Client: The target is a ChrR-like cupin domain-containing protein: MSQLKTILAGLGLAAVTSLPVAAQDRFPDQMVRTPAENIPWQPLFPGVEAFALYGGLDQGVATAFIARTDPGQSMALPHTHSDGYWGFILAGNHQHWEMSEPDQGPILTAGSSWYQPADVPHADLCVGPEHCITLVVFEERADFIPVQ

The starting nanobody is: QVQLVESGGGSVQAGGSLRLSCVASGDTDSIQVVGWFRQAPGKEREGVAALSVYLGSTYYADSVKGRFTVSLDNAKNTVYLQMNSLKPEDTALYYCAARVYLSDLRDFDTPYTYWGQGTQVTVSA

Predicted complex (target, then binder):
């Protein structure tokens, strides 16, 4: 599986700079807008890309990010998080369920939301046929802990 | 399961450079973070650098920041530690380690899942 590399740059006449992937300020001093066509998607998992509005999934801080998930893809194996969190569906057909449930729950469409408690194994699926776009908010800290 | 094998250790004079390699095999898609640790004689093992494999974030201990660089070659399933401006106090057995969870990259105290056997780095005055 191919993985992206962080590029640290100090190029000559036409420098292309890539910033280290670090925590985004939750409260920057300047207004920020990012048109959808210019979202600098970063790989998060196979078939899943993310863009942090603030924080960072590997920074142990409050984090909000949007994810773009391929149809038929889940974020991987069943997993947990150290804190409970909220999710919101912006596009596509999404399922979210706890591993203790007998099935994968209802299809959630744009405008739907979910809350997932800490330390409870759960999974998700982007049903398709469209990509799923979700907003995910960790109020205290973000992490991703696979259950094995 | 994941296997990690370090290489590239050796002896070098102060001010020199070495590049360590960590080759991963097995279920490498499960790896979220690769860390480099070192243990000098008579000291506890300490974290040196970490790389978030998918996100590309890096973190460096203060003692090596600006001198060491961690990087990834996906095609070879290999993580490198480039060590420049080496000092005698960098002398240690260096380990690569991997974890399957994604969390604070700066936290070396939470256990890493898989460990290599280590490669010796010796820096003479």
């Amino acid at each position: 599986m191919s993985q992206l590399k962080t590029i640290l740059a100090g190029l000559g006449l036409a420098a292309v700079t890539s910033l280290p992937v670090a925590a985004q300020d939750r409260f920057p001093d300047q207004m920020v807008r990012t048109p959808a066509e210019n979202i600098p998607w970063q790989p998060l998992f196979p078939g899943v890309e993310a863009f942090a509005l603030y924080g960072g999934l590997d920074q142990g801080v409050a984090t909000a990010f949007i994810a773009r998930t391929d149809p038929g893809q889940s974020m991987a194996l069943p997993h947990t998080h150290s804190d409970g969190y909220w999710g919101f569906i912006l596009a596509g057909n999404h399922q979210h369920w706890e591993m203790s449930e007998p099935d994968q729950g209802p299809i959630l469409t744009a405008g739907s939301s979910w809350y997932q408690p800490a330390d409870v194994p759960h999974a998700d699926l982007c049903v398709g046929p469209e990509h799923c776009i979700t907003l995910v908010v960790f109020e205290e800290r973000a992490d991703f802990i696979p259950v094995q | 399961q994941v296997q990690l094998v370090e290489s590239g250790g050796g002896s070098v004079q102060a001010g020199g450079s070495l590049r360590l390699s960590c080759v991963a095999s097995g279920d490498t898609d499960s790896i979220q973070v690769v860390g480099w640790f070192r243990q000098a004689p008579g000291k506890e093992r300490e974290g040196v650098a970490a790389l978030s494999v998918y996100l590309g974030s890096t973190y460096y201990a203060d003692s090596v920041k600006g001198r060491f660089t961690v990087s990834l070659d996906n095609a070879k399933n290999t993580v490198y530690l480039q060590m420049n401006s080496l000092k005698p106090e960098d002398t240690a057995l260096y380990y690569c380690a991997a974890r399957v969870y994604l969390s604070d990259l700066r936290d070396f105290d939470t256990p890493y899942t898989y460990w290599g056997q280590g490669t010796q780095v010796t820096v003479s005055a």

Consultant: Every structure and outcome here reflects a model's prediction of the interface, and none is a laboratory measurement.

Client: Numbering sequentially along each chain, what does Q32→Y in the binder's CDR1 do?

Consultant: The predicted effect is positive. Glutamine rests on the target's F45, while tyrosine also reaches F144 and P146, suggesting that its ring suits this nonpolar patch. The pose shifts and binder Y54 loses P146's counterpart on the neighboring stretch of target, P46. This design becomes the incumbent.

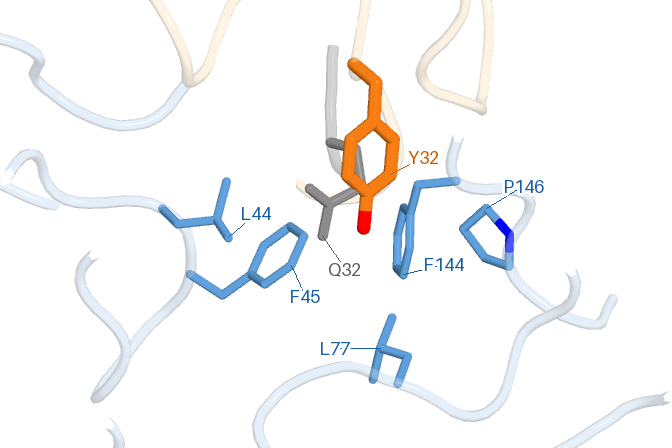
Q32→Y near target F45, F144 and P146, with the old side chain gray, the new one orange and target residues blue. Here and below, any dashes link polar atoms that lie close in one sampled model; only those that persist from model to model count as bonds in the text.

Client: What about S52→P + Y54→A in CDR2 + L102→E in CDR3?

Consultant: Predicted binding is much weaker, with no reliable pose. In the incumbent, S52 hydrogen-bonds to target D58, Y54 lies against L44, and L102 meets L57, D58 and F144. Losing a hydroxyl, removing a ring or placing a charge beside D58 could each hurt.

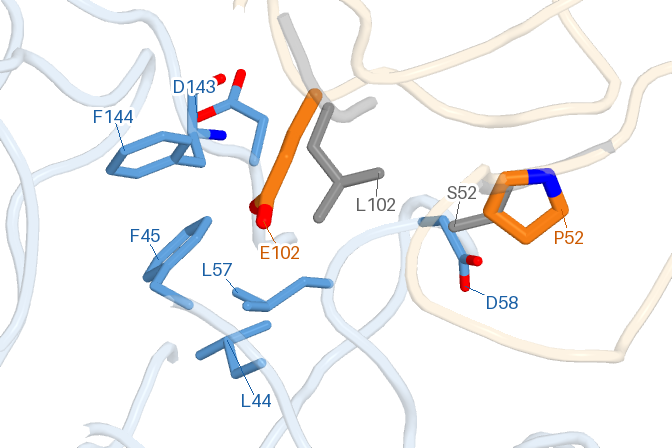
S52→P and L102→E overlaid on the incumbent's pose, near target L57, D58 and F144.

Client: And L102→T alone?

Consultant: It is predicted to destabilize the complex severely, leaving the placement uncertain. Besides its side-chain contacts, L102 shares a backbone hydrogen bond with target F144. Short, polar threonine probably cannot fill the space between target L57 and F144.

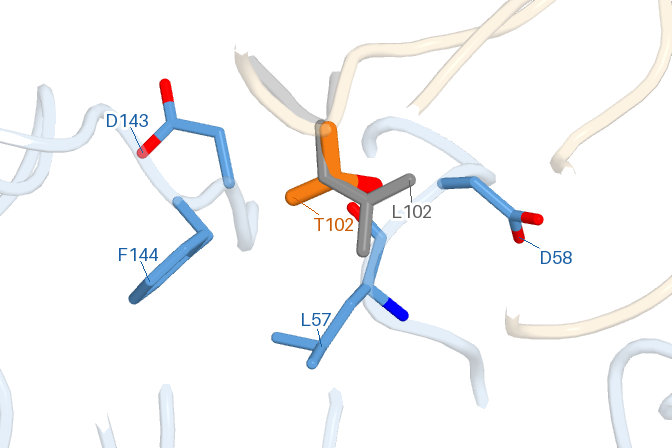
L102→T overlaid on the incumbent's pose, near target L57, D58 and F144.

Client: How does S57→V in CDR2 fare?

Consultant: The predicted effect is strongly negative, and no dependable pose emerges. Serine hydrogen-bonds to target D58 and the backbone of V21. Valine has no hydroxyl for such bonds, which may explain the loss.

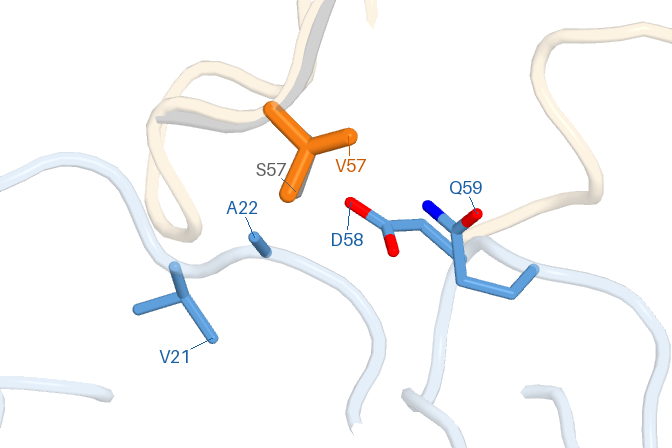
S57→V overlaid on the incumbent's pose, near target V21 and D58.

Client: What happens with Y32→S?

Consultant: Predicted binding is weaker. Serine only grazes target F45 and misses F144 and P146. As the pose shifts, binder Y54 gains target P46 and binder V100 settles against P146, but these apparently cannot replace the ring.

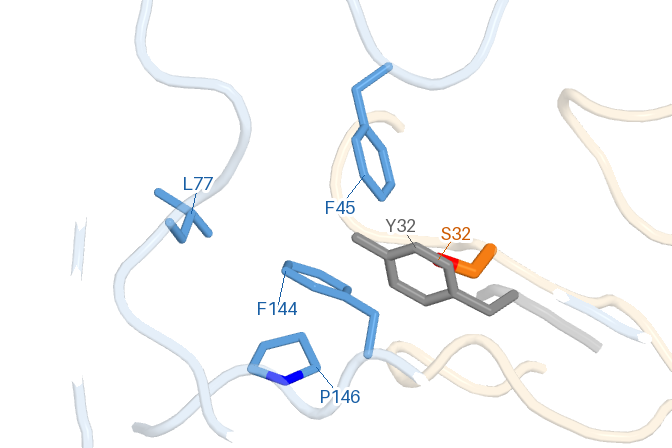
Y32→S near target F45, F144 and P146.

Client: What about I31→F + L55→R + R106→S, one in each CDR?

Consultant: Together they are predicted to destabilize the complex greatly, with no trustworthy pose. In the incumbent, I31 has no steady contact, L55 rests on target D58, and R106 hydrogen-bonds to the backbone of Q59. Disturbing that loop is a plausible cause, but no single mutation can be blamed.

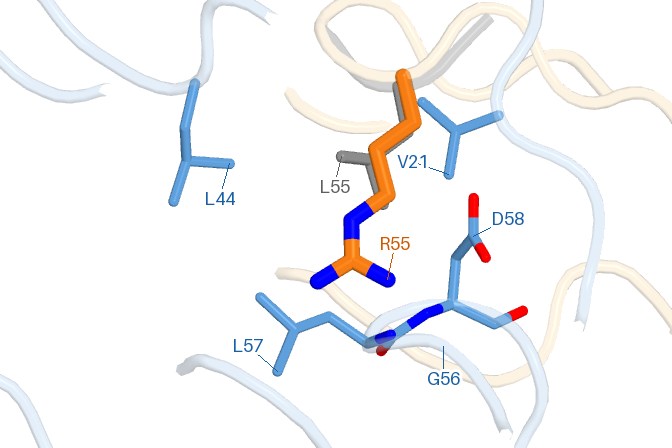
L55→R overlaid on the incumbent's pose, near target L44, L57 and D58.

Client: And G26→D in CDR1?

Consultant: The predicted effect is about neutral, so the incumbent stays. The pose shifts, but neither residue makes lasting contact with the target.

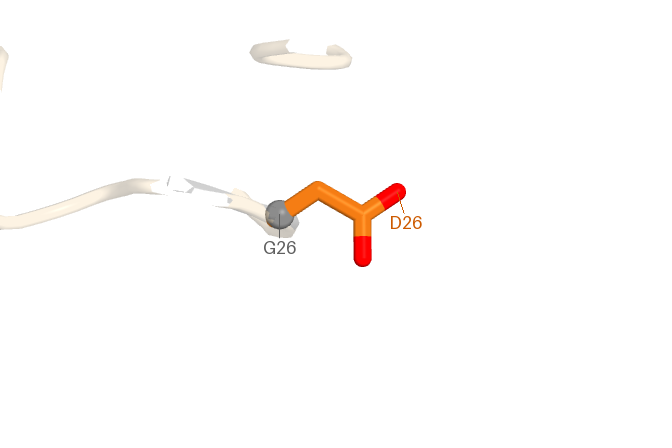
G26→D with the old binder overlaid on the new pose and no target residue close enough to draw.

Client: How about I31→V + L55→T + G56→A?

Consultant: Predicted binding weakens. V31 brushes target M1, T55 trades leucine's packing against D58 for a hydrogen bond, and A56 loses glycine's faint contact with P20 and V21. The added bond evidently does not offset whatever the combination costs.

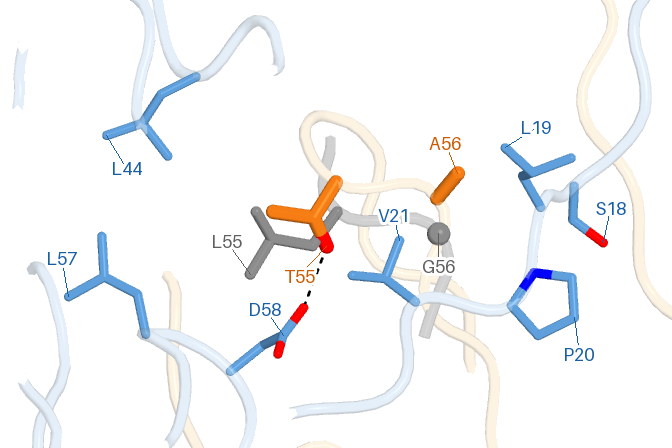
L55→T and G56→A near target P20, V21 and D58.

Client: What does Y32→R do?

Consultant: Its predicted effect is strongly negative. In a shifted pose, arginine keeps target F45 but loses F144 and P146. A charged tip probably suits that nonpolar surface poorly.

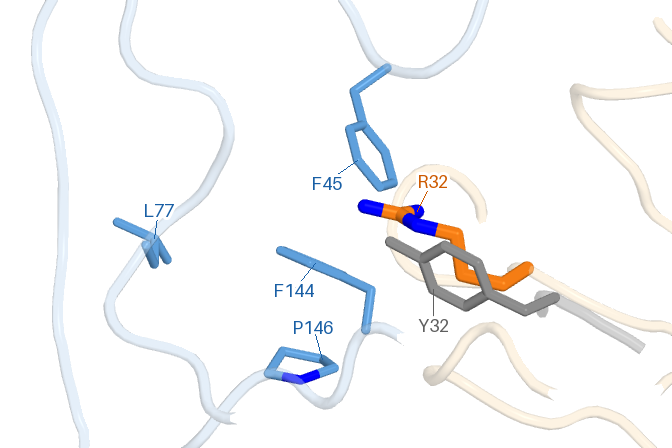
Y32→R near target F45, F144 and P146.

Client: And Y32→H?

Consultant: Predicted binding is far weaker. The pose moves, and histidine also holds only target F45, so a smaller, more polar ring seems insufficient. The contacts do not explain why histidine and arginine fare worse than serine.

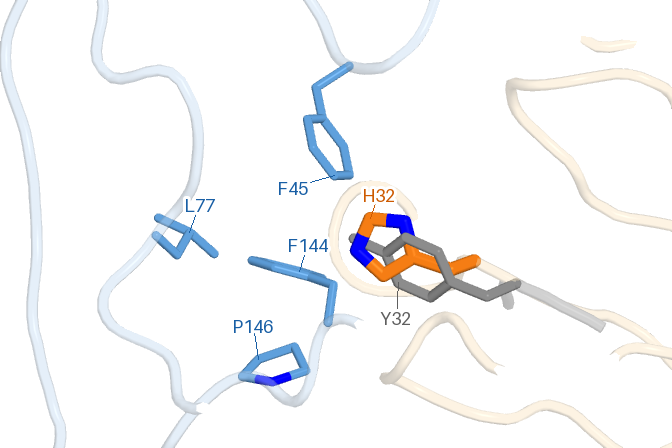
Y32→H near target F45, F144 and P146.

Client: What about Y32→W + S52→H + S57→K?

Consultant: This design is predicted to destabilize the complex sharply and has no credible pose. Both serines that hydrogen-bond to target D58 give way to larger residues, which may crowd it. Tryptophan cannot be judged separately.

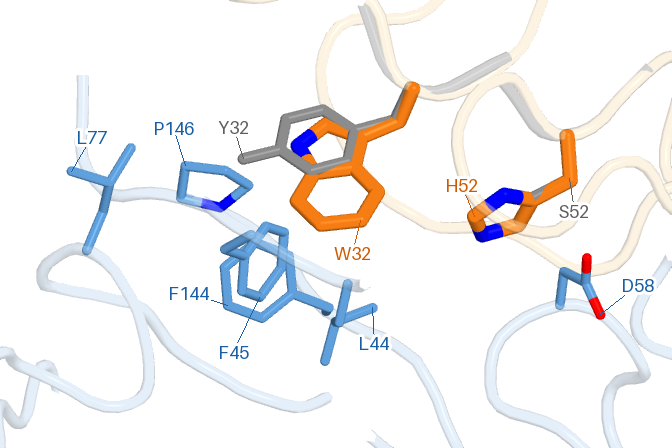
Y32→W and S52→H overlaid on the incumbent's pose, near target F45, D58 and F144.

Client: How does T58→L in CDR2 + V100→M + S103→T in CDR3 fare?

Consultant: Predicted binding is stronger, making this the incumbent. The pose shifts, and binder L58 skims target P20 and V21, where threonine had no steady contact. M100 keeps a light touch on P146 but loses Q148, while T103 adds Q59 to faint contacts with L57, D58 and D143. Such small changes neither clearly explain the gain nor single out one mutation.

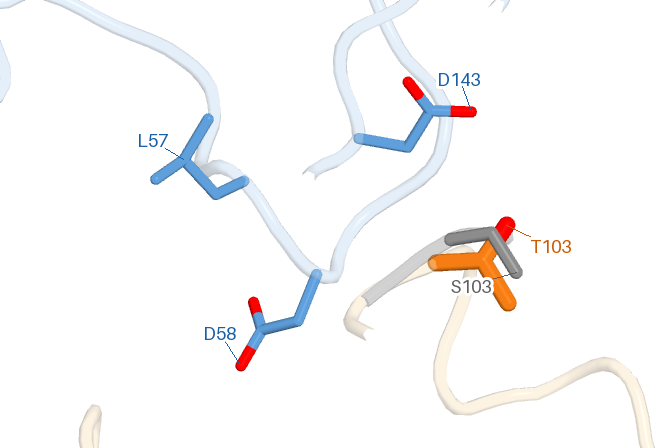
S103→T near target L57, D58 and D143.

Client: And L102→M?

Consultant: It is predicted to stabilize the complex and is carried forward. In the design it replaces, leucine packs against target L57 and F144. Methionine keeps both, along with the backbone bond to F144, and adds F45 and D58. Its longer, flexible, nonpolar chain probably fills the site better.

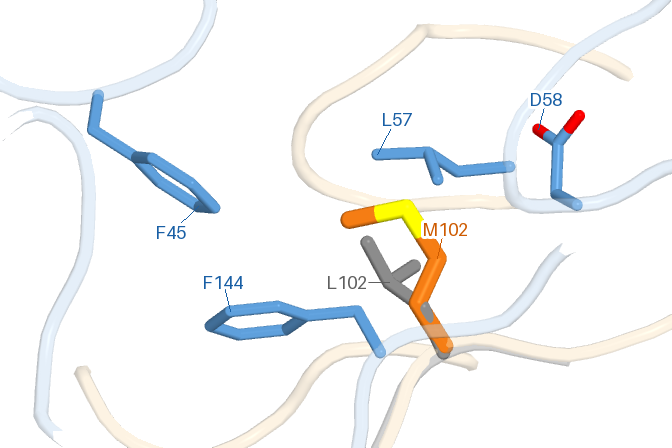
L102→M near target F45, L57, D58 and F144.

Client: What about Y32→L + M102→L + T113→D?

Consultant: The predicted effect is negative. L32 keeps target F144 and P146 but loses F45, L102 gives up F45 and D58, and CDR3 position 113 still has no steady contact. With the pose shifted, binder Y54 also loses F45 and binder L105 stops packing against D58. Undoing the methionine probably contributes, though the other mutations may too.

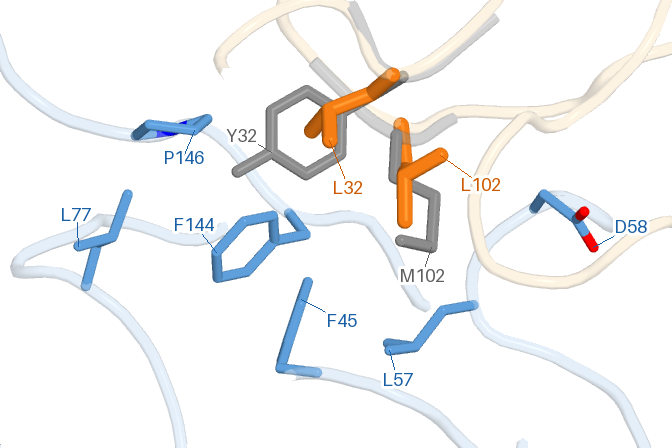
Y32→L and M102→L near target F45, D58, F144 and P146.

Client: And S57→N + Y101→V + D104→H?

Consultant: Predicted binding is much weaker, and the pose is unresolved. In the incumbent, S57 hydrogen-bonds to target D58, Y101 covers I145, and D104 lies against Q59 and G60. All these contacts are at risk together, so the cause is unclear.

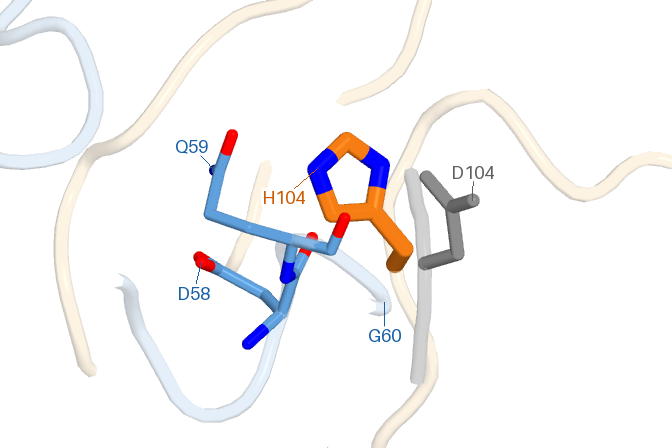
D104→H overlaid on the incumbent's pose, near target D58, Q59 and G60.

Client: What does G56→I in CDR2 do?

Consultant: It is predicted to destabilize the complex heavily, with no reliable placement. Glycine merely brushes target L19, so lost contact explains little. The loop may need glycine's backbone freedom or lack room for a side chain, which would also fit the earlier design containing alanine.

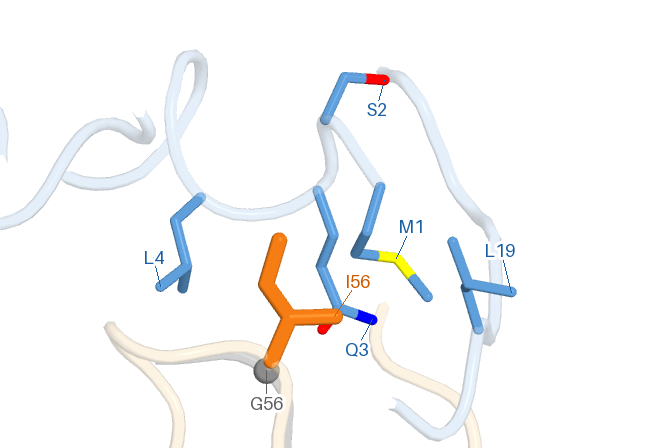
G56→I overlaid on the incumbent's pose, near target M1, L4 and L19.

Client: How about S52→M?

Consultant: The predicted effect is strongly negative, and the pose is uncertain. Serine fits against target D58 and hydrogen-bonds to it. Methionine is bulkier and lacks the hydroxyl, and either difference could matter.

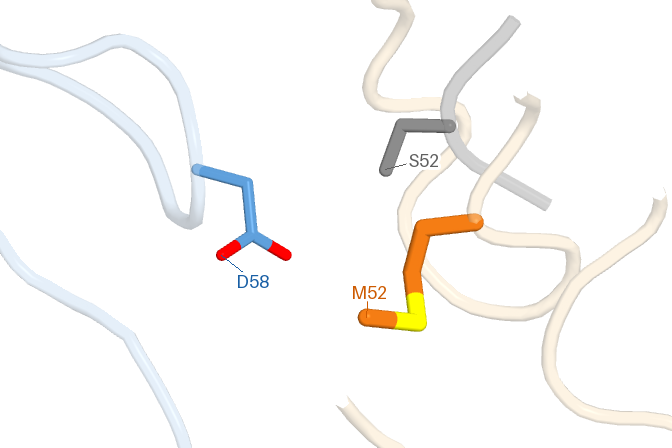
S52→M near target D58.

Client: And T103→W?

Consultant: Predicted binding is far weaker, without a dependable pose. Threonine lightly touches target L57, D58, Q59 and D143. Serine also fits here, so the space may be too tight for tryptophan.

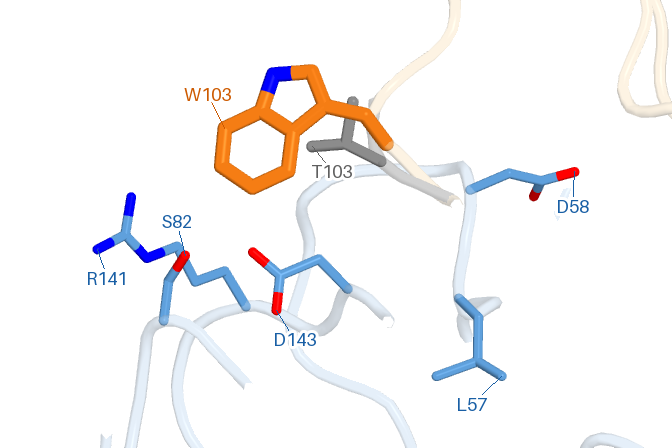
T103→W overlaid on the incumbent's pose, near target L57, D58 and D143.

Client: Which design is best overall?

Consultant: The one carrying Q32→Y + T58→L + V100→M + S103→T + L102→M. Its predicted binding is much stronger than the starting nanobody's, and its interface is modelled with confidence.

Its sequence is: QVQLVESGGGSVQAGGSLRLSCVASGDTDSIYVVGWFRQAPGKEREGVAALSVYLGSLYYADSVKGRFTVSLDNAKNTVYLQMNSLKPEDTALYYCAARMYMTDLRDFDTPYTYWGQGTQVTVSA

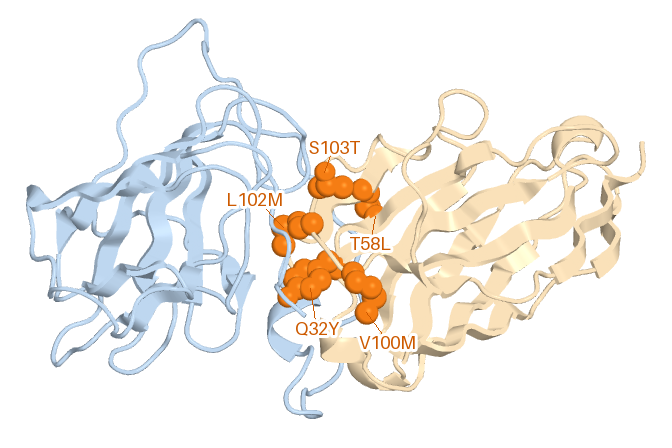
The final complex, with the target pale blue, the binder pale orange and side chains that differ from the start as orange spheres.

Client: What does this target want from a binder?

Consultant: The predictions favor nonpolar coverage of target F45, F144 and P146. Tyrosine at binder position 32 spans all three, while methionine at 102 bridges F45, L57, D58 and F144 and makes a backbone bond to F144.

They also favor small hydroxyl side chains at binder positions 52 and 57, hydrogen-bonded to target D58. The backbone of binder L105 bonds to D58 too, while D104 and R106 hold the adjoining Q59 and G60. Binder Y54 on target F45, L55 on L44 and D58, L58 on P20 and Y101 on I145 complete the interface, though their individual worth is untested.

The predictions argue against serine, histidine or arginine at binder position 32, threonine at 102, nonpolar replacements for serines 52 and 57, and bulk at 56 or 103, where even a faint contact seems to leave little spare room.